The binder, a nanobody, covers a patch of a bacterial winged helix-turn-helix domain made of strands, neighbouring loops and part of a helix. Nonpolar side chains lie beside charged ones on this surface.

Target sequence: MFKERREYMTELNPFKDNDPAIIQRLVFNLLNKGGKYSSADISIKLHISDPRGHIAKLRQKGVPILDEWCVSELGNRYKRYFIL

Starting binder sequence: QVQLVETGGGSVQAGDSLTLSCAASERLDSFRHLGWYRQVPGKEREPVAALMVKTDITNYADSVEGRFTISRDNAKNTMYLRMSSLKPEDTAVYYCAARRDDDDYPGSEYWGQGTQVTVSS

Modelled complex:
Amino acid sequence: MFKERREYMTELNPFKDNDPAIIQRLVFNLLNKGGKYSSADISIKLHISDPRGHIAKLRQKGVPILDEWCVSELGNRYKRYFIL
Amino acid sequence: QVQLVETGGGSVQAGDSLTLSCAASERLDSFRHLGWYRQVPGKEREPVAALMVKTDITNYADSVEGRFTISRDNAKNTMYLRMSSLKPEDTAVYYCAARRDDDDYPGSEYWGQGTQVTVSS
Repeated sequence: MFKERREYMTELNPFKDNDPAIIQRLVFNLLNKGGKYSSADISIKLHISDPRGHIAKLRQKGVPILDEWCVSELGNRYKRYFIL
Repeated sequence: QVQLVETGGGSVQAGDSLTLSCAASERLDSFRHLGWYRQVPGKEREPVAALMVKTDITNYADSVEGRFTISRDNAKNTMYLRMSSLKPEDTAVYYCAARRDDDDYPGSEYWGQGTQVTVSS
């Protein structure tokens, strides 16, 4: 694949240049690259303790973060988050 | 109990347009986001389009970007998927979906029954 699917899709970026929400920017950047991530995946990758709180704030800013239910190997239900 | 009902599916020729409708039994502005998914037999259901209710910001799968448009009419409690320049690859069962604000509650996810779209070359 030659280009990231988000390479020219900066219209989804909800942040102004002076927005101090550093962690929300990291979560947005992760999801906007594509892929599906559970809250545990995001916590581990970004070293943060409350990914769902940041996801909620991104959704309030209008970011189209979708979700789907999955089942772990142990049978527990969990969500994965993604942006189209 | 929220009900979503798709209509508007059918058989068309490549290059044609078709609009799907999804009527909801509740006000659309009670949901966090609305969406359309599609499924080809033997494959997983895939998201096609999403609309964030608070802002009307839309987002599309790469395969349909520029050809499909999700929209809604709150007065009719109905969302739409306008599909143009249809290709045989768009042949699938299309499902509308809605999500509520309760992300930790599985019952906050609602689906229609599906409507078949078939595109002949």

Numbering runs sequentially along each chain, without an antibody scheme. Every structure here is computed, and every effect on binding comes from calculation rather than experiment.

At the start, the binder's CDR2 loop and framework Pro47 cover the target's nonpolar stretch, including Pro64, Leu66, Phe82 and Leu84. CDR1 and CDR3 meet the target's charged Arg59, Asp67 and Lys79. All substitutions are in the binder, and each round builds on the running best.

Round 1. What does T55V/D103L/E109D do to binding? The binder's Thr55 rests on target Gly62, Asp103 forms a salt bridge and a backbone hydrogen bond with target Lys79, and Glu109 grazes target Trp69.

Result: Predicted binding becomes far weaker, with no reliable pose. Leucine cannot pair with lysine's charge, a plausible cost, though the other substitutions may contribute.

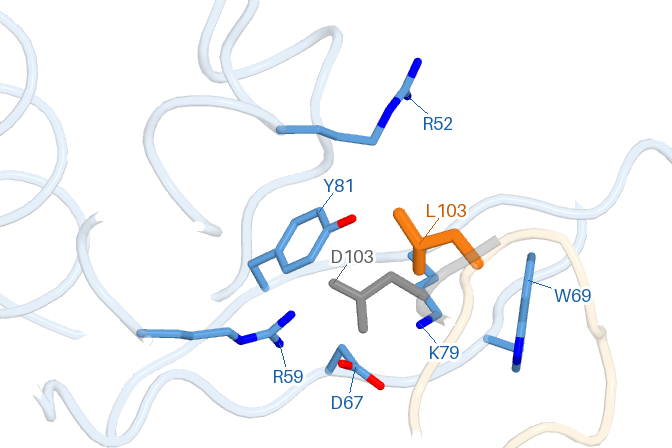
D103L overlaid on the earlier pose, with the old side chain gray, the new one orange, and target residues including Arg59, Asp67 and Lys79 blue. Each close-up shows one of several predicted models, with close polar atoms joined by dashes; the text goes by what most predictions agree on, which may be fewer bonds.

Round 2. Suppose M52F/R99K is introduced: what happens to binding? The binder's Met52, in CDR2, lies against target Arg59, Val63 and Pro64, while Arg99, in CDR3, forms a salt bridge with target Asp67.

Result: Predicted binding increases, and this becomes the running best. Phe52 contacts target Pro64, Ile65 and Leu66, and Lys99 keeps the bridge. The binder loses its contacts with target Gly62 and a hydrogen bond to target Leu84. A rigid ring probably suits this nonpolar strip, but neither substitution is tested alone.

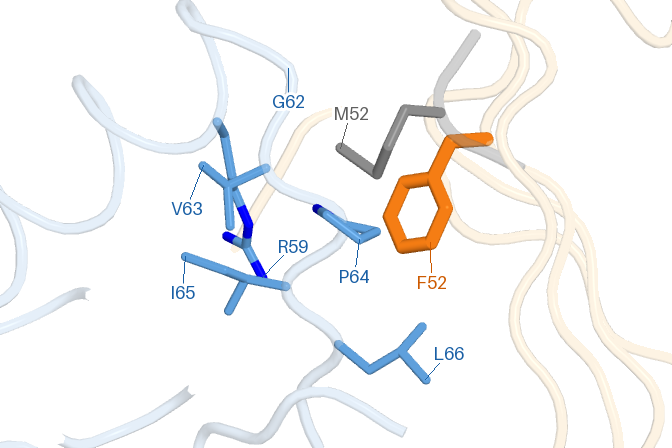
M52F with target Arg59, Pro64, Ile65 and Leu66.

Round 3. Weaker or stronger: the binder with D102Y/Y105M? Both sit in CDR3, where Asp102 brushes target Arg59 and Lys79, and Tyr105 brushes target Trp69.

Result: Neither; predicted binding is about the same, and the running best stays. The new side chains make no lasting target contact, suggesting that these positions are peripheral.

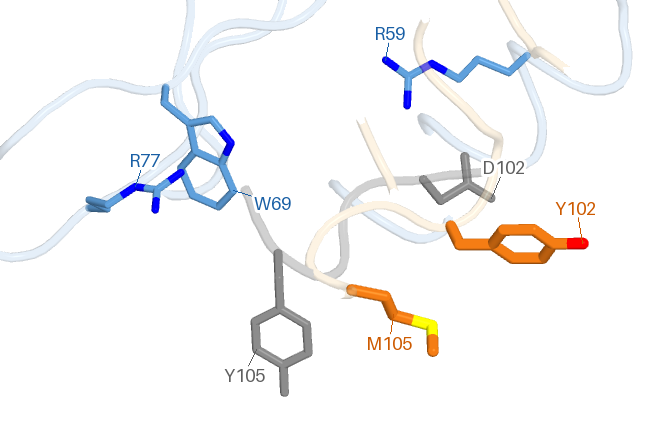
D102Y/Y105M with target Arg59, Trp69 and Arg77.

Round 4. True or false: R32K/F52W/D103K weakens binding? The binder's Arg32, in CDR1, lies against target Arg59 and bridges to target Asp67. Phe52 covers the nonpolar strip, and Asp103 now bridges to target Arg59 and Lys79.

Result: True; predicted binding is far weaker, and the pose is uncertain. Lys103 would put a positive charge beside two others, and tryptophan may be too bulky at 52. Either could explain the loss.

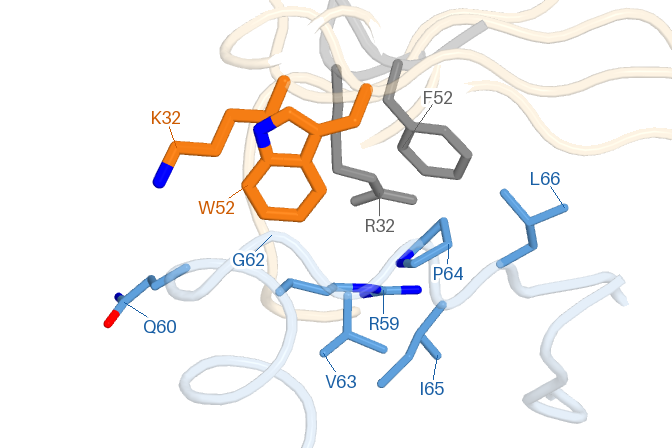
F52W and R32K with target Arg59, Pro64, Ile65 and Leu66.

Round 5. Would an F52L/Y105L variant beat the running best? The binder's Phe52 contacts target Pro64, Ile65 and Leu66, while Tyr105 only skims target Trp69.

Result: Probably not; it is predicted to fall far short, without a dependable pose. Since round 3 tolerates replacing Tyr105, suspicion falls on Leu52, which is nonpolar but lacks the ring's broad face.

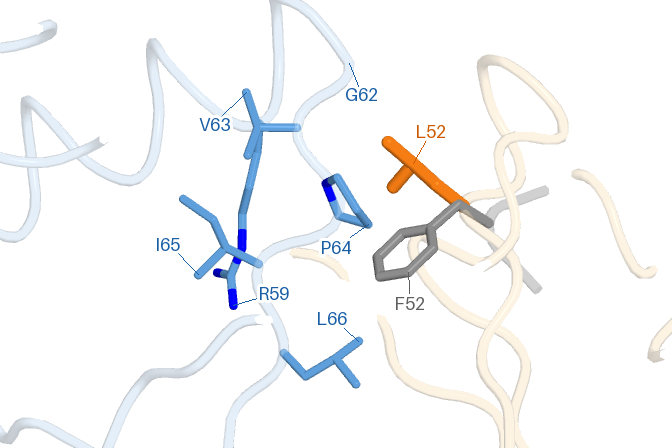
F52L with target Pro64, Ile65 and Leu66.

Round 6. Would dropping F52M/K99R/E109S mean missing a better binder? The binder's Phe52 sits on the nonpolar strip, Lys99 pairs with target Asp67, and Glu109 lies near that same negative charge.

Result: No; modelled binding declines steeply, and no clear pose emerges. The variant amounts to the starting design plus E109S. Undoing round 2 probably explains part of the loss, and Glu109 may help in a way its contacts do not reveal.

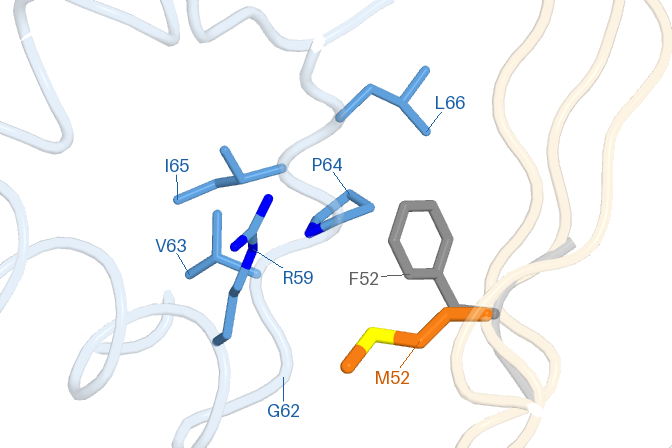
F52M overlaid on the earlier pose, with target Pro64, Ile65 and Leu66.

Round 7. What consequence does F52V/K99A have? It replaces the binder's ring on target Pro64, Ile65 and Leu66, and its partner for target Asp67.

Result: Predicted binding becomes far weaker, with no settled placement. Valine offers less surface and alanine cannot form a salt bridge, so two anchors are probably weakened together.

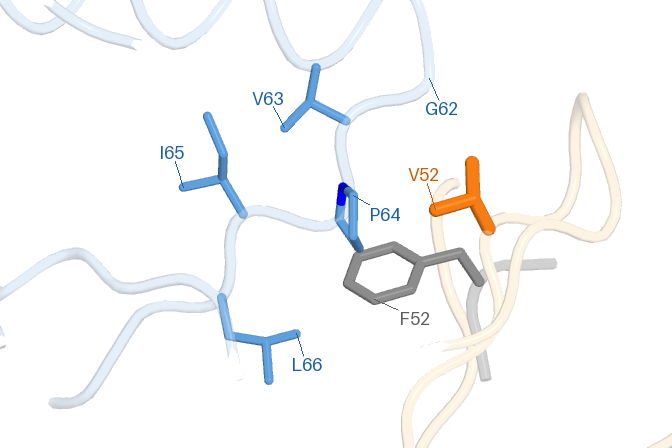
F52V with target Pro64, Ile65 and Leu66.

Round 8. What happens if N59L/P106Y is introduced? The binder's Asn59, in CDR2, touches target Pro64 and Leu84, and Pro106, in CDR3, touches target Trp69 and Arg77.

Result: Predicted binding decreases sharply, and the pose is unreliable. Leucine removes a polar group near the target's chain end, and losing proline may reshape CDR3. The two effects cannot be separated.

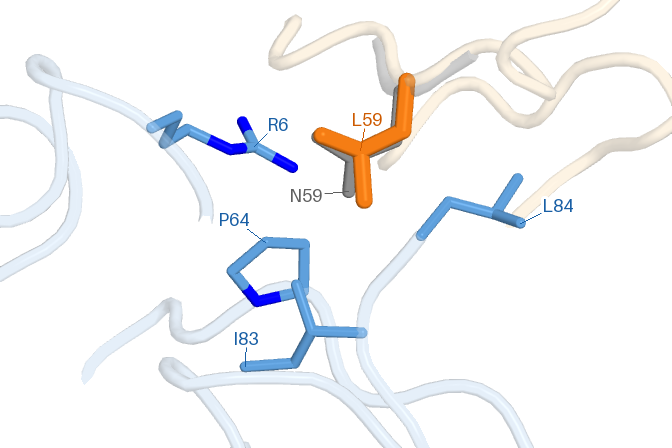
N59L with target Pro64, Ile83 and Leu84.

Round 9. Weaker or stronger: the binder with H33Y/N59R? Its His33, in CDR1, leans on target Leu66, and Asn59 on target Pro64 and Leu84.

Result: Far stronger, by prediction, and this is the new running best. Both positions keep those contacts and add hydrogen bonds to the target's backbone, Tyr33 at Asp67 and the binder's Arg59 at Leu84. The gain comes although that arginine lies near target Arg5 and the binder's Arg32 loses its salt bridge. Combining nonpolar contact with a polar tip probably helps.

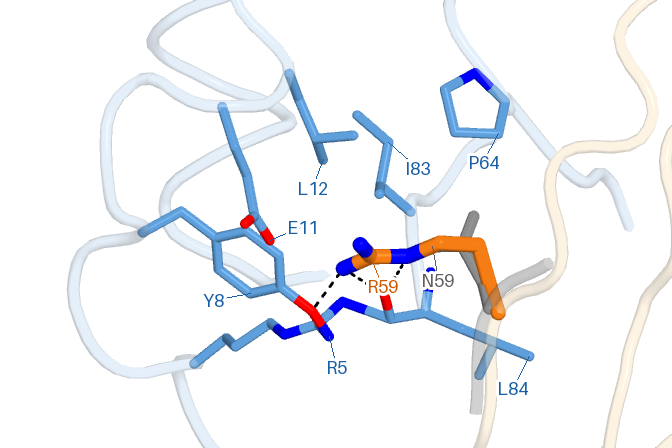
N59R with target Arg5, Pro64 and Leu84.

Round 10. True or false: R59W/P106R weakens binding? The binder's Arg59 lies along target Pro64 and Leu84, hydrogen bonding to the latter, while Pro106 now only grazes target Arg77.

Result: True; modelled binding is far weaker, with no trustworthy pose. Tryptophan probably cannot reproduce arginine's flexible reach, and Arg106 may repel target Arg77.

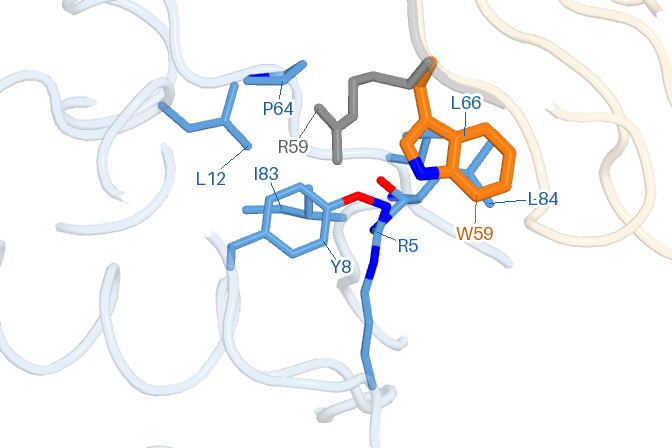
R59W overlaid on the earlier pose, with target Arg5, Pro64 and Leu84.

Round 11. Would a Y33F/I57M variant beat the running best? The binder's Tyr33 touches target Leu66 and bonds to the backbone of target Asp67, while Ile57, in CDR2, rests on target Pro64.

Result: Probably not; it is predicted to fall far short. Phe33 keeps the Leu66 contact but loses the hydrogen bond, and Met57 touches target Leu12 as well as Pro64. Salt bridges appear elsewhere, so the contacts do not readily explain so large a drop. Lost polarity at 33 or a poorer fit at 57 may contribute.

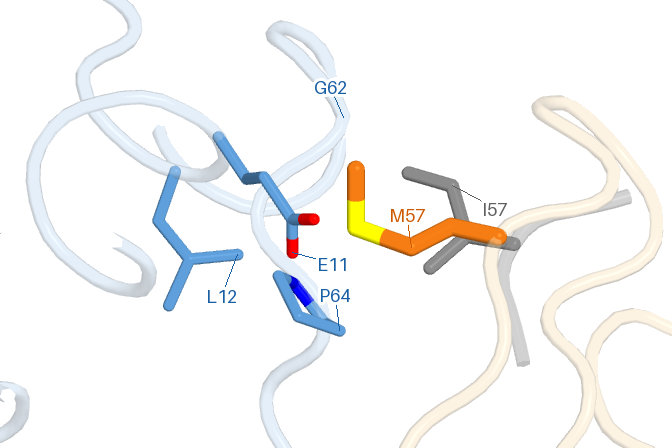
I57M with target Leu12 and Pro64.

Round 12. Would skipping R59W/D102T/P106L mean missing a better binder? The binder's Arg59 holds target Pro64 and Leu84, while Asp102 and Pro106 lightly touch target Lys79 and Arg77, respectively.

Result: No; predicted binding declines steeply, and the placement is uncertain. As in round 10, tryptophan enters at 59 and proline leaves 106, so either remains a possible cause.

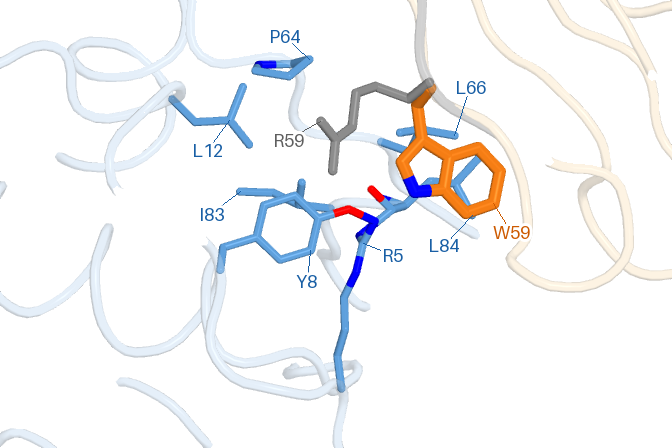
R59W overlaid on the earlier pose, with target Tyr8, Pro64 and Leu84.

Round 13. What consequence does Y33H/I57V have? The binder's Tyr33 engages target Leu66 and the Asp67 backbone, and Ile57 touches target Pro64.

Result: Predicted binding is essentially unchanged, so the running best stays. His33 and Val57 keep the nonpolar contacts. The backbone bond disappears, while binder Arg32 regains its bridge to target Asp67 and CDR3 gains hydrogen bonds to target Trp69 and Tyr81. Tyrosine's bond thus looks dispensable, which points to N59R as the likelier source of round 9's gain.

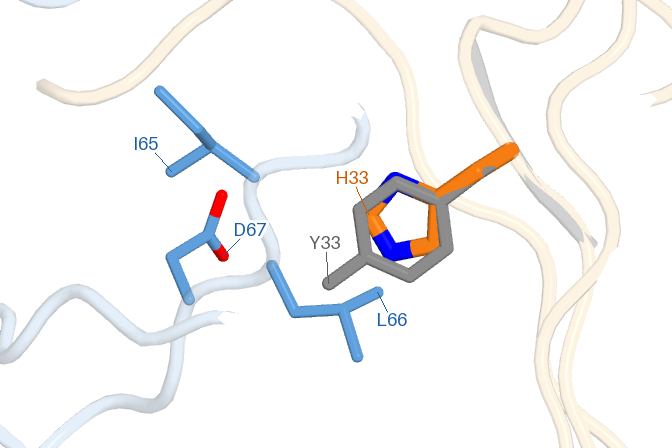
Y33H with target Ile65, Leu66 and Asp67.

Round 14. What happens if R59Y/D104W is introduced? The binder's Arg59 contacts target Pro64 and bonds to the Leu84 backbone, whereas Asp104, in CDR3, has no persistent target contact.

Result: Predicted binding decreases greatly, with no convincing pose. Pro106 is intact this time, strengthening the case for arginine at 59, although a bulky Trp104 could also disturb CDR3.

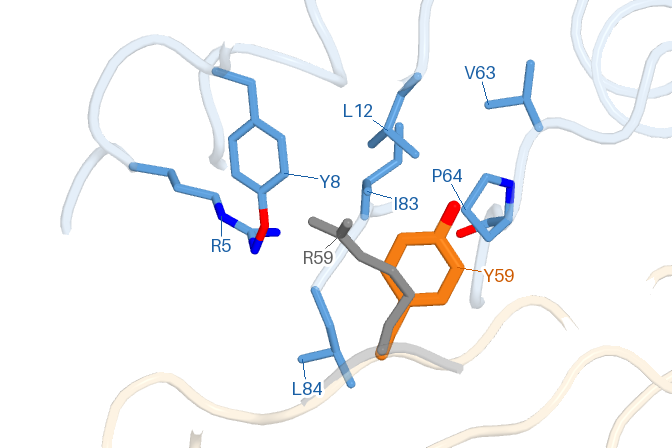
R59Y overlaid on the earlier pose, with target Arg5, Pro64 and Leu84.

Round 15. Weaker or stronger: the binder with Y33V/D102A/P106F? Its Tyr33 meets target Leu66 and Asp67, while Asp102 skims target Lys79 and Pro106 skims target Arg77.

Result: Far weaker, by prediction, and the pose is doubtful. Valine may be too short to cover target Leu66, and replacing proline may again alter the loop.

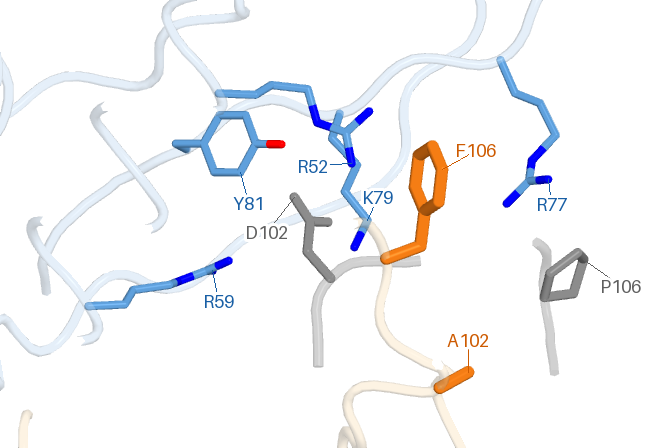
P106F and D102A overlaid on the earlier pose, with target Arg59, Arg77 and Lys79.

Round 16. True or false: R59M/P106E weakens binding? The binder's Arg59 touches target Pro64 and Leu84 and bonds to the latter's backbone, while Pro106 brushes target Arg77.

Result: True; predicted binding is far weaker. Met59 keeps both nonpolar contacts but loses the hydrogen bond, and Glu106 just reaches target Trp69. This suggests that arginine's polar tip matters, though the lost proline again clouds the comparison.

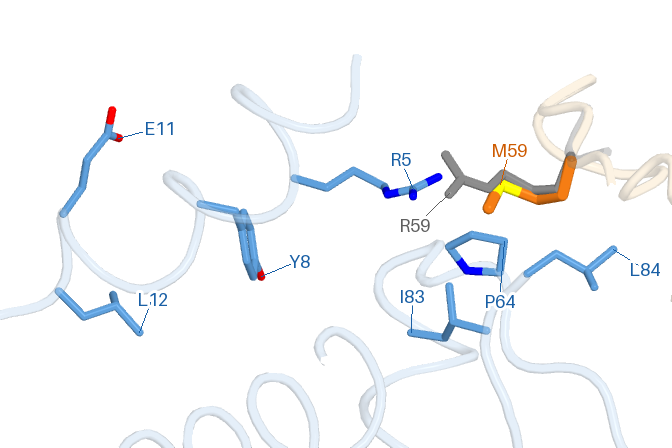
R59M with target Arg5, Pro64 and Leu84.

Round 17. Would an L28F/R32L/I57L variant beat the running best? The binder's Leu28, in CDR1, makes no sustained target contact, Arg32 lies against the like-charged target Arg59, and Ile57 touches target Pro64.

Result: Most likely, yes; predicted binding is stronger, and the variant becomes the running best. Leu32 keeps the contact with target Arg59, which gains a salt bridge to binder Asp101. Leu57 stays on target Pro64, and Phe28 remains off the interface. Relief of charge repulsion is a plausible reason, though no substitution is isolated.

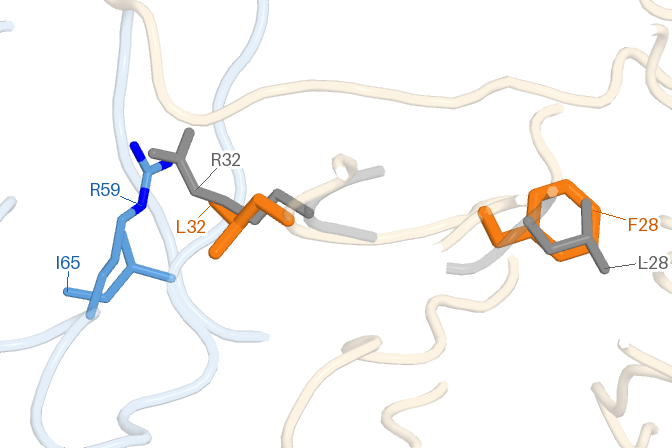
R32L and L28F with target Arg59 and Ile65.

This variant is the best overall, carrying L28F/R32L/H33Y/M52F/I57L/N59R/R99K. It is predicted to bind far better than the starting design, and its modelled interface is confident.

Final binder sequence: QVQLVETGGGSVQAGDSLTLSCAASERFDSFLYLGWYRQVPGKEREPVAALFVKTDLTRYADSVEGRFTISRDNAKNTMYLRMSSLKPEDTAVYYCAAKRDDDDYPGSEYWGQGTQVTVSS

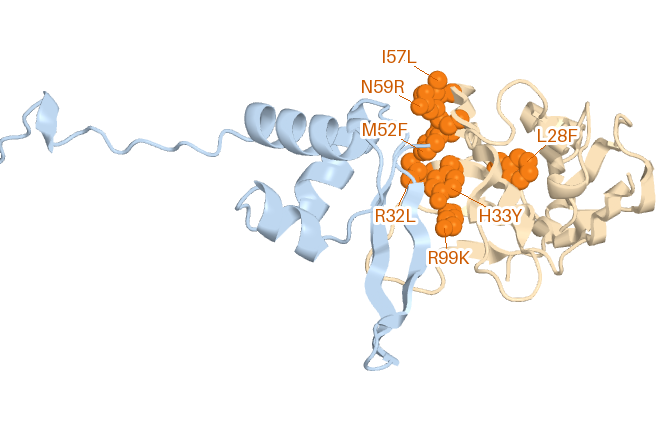
The final complex, with the target pale blue, the binder pale orange and side chains that differ from the start as orange spheres.

For this target, the predictions favor close cover of the nonpolar stretch. That means phenylalanine at binder position 52 over target Pro64, Ile65 and Leu66, a branched nonpolar residue at 57, and tyrosine or histidine at 33 against target Leu66. The binder's Pro47 and Ala50, never varied, complete the cover.

Around this core, they favor arginine at binder position 59 reaching the backbone of target Leu84, and lysine at 99 pairing with target Asp67. Target Arg59 appears best met by an uncharged side chain at binder position 32 and an acid at 101.

The predictions argue against smaller or bulkier residues at binder position 52, nonpolar or aromatic ones at 59, and replacing Asp103, Pro106 or Glu109. Each of these changes is tried only alongside others, so the warnings apply most firmly to the combinations tested.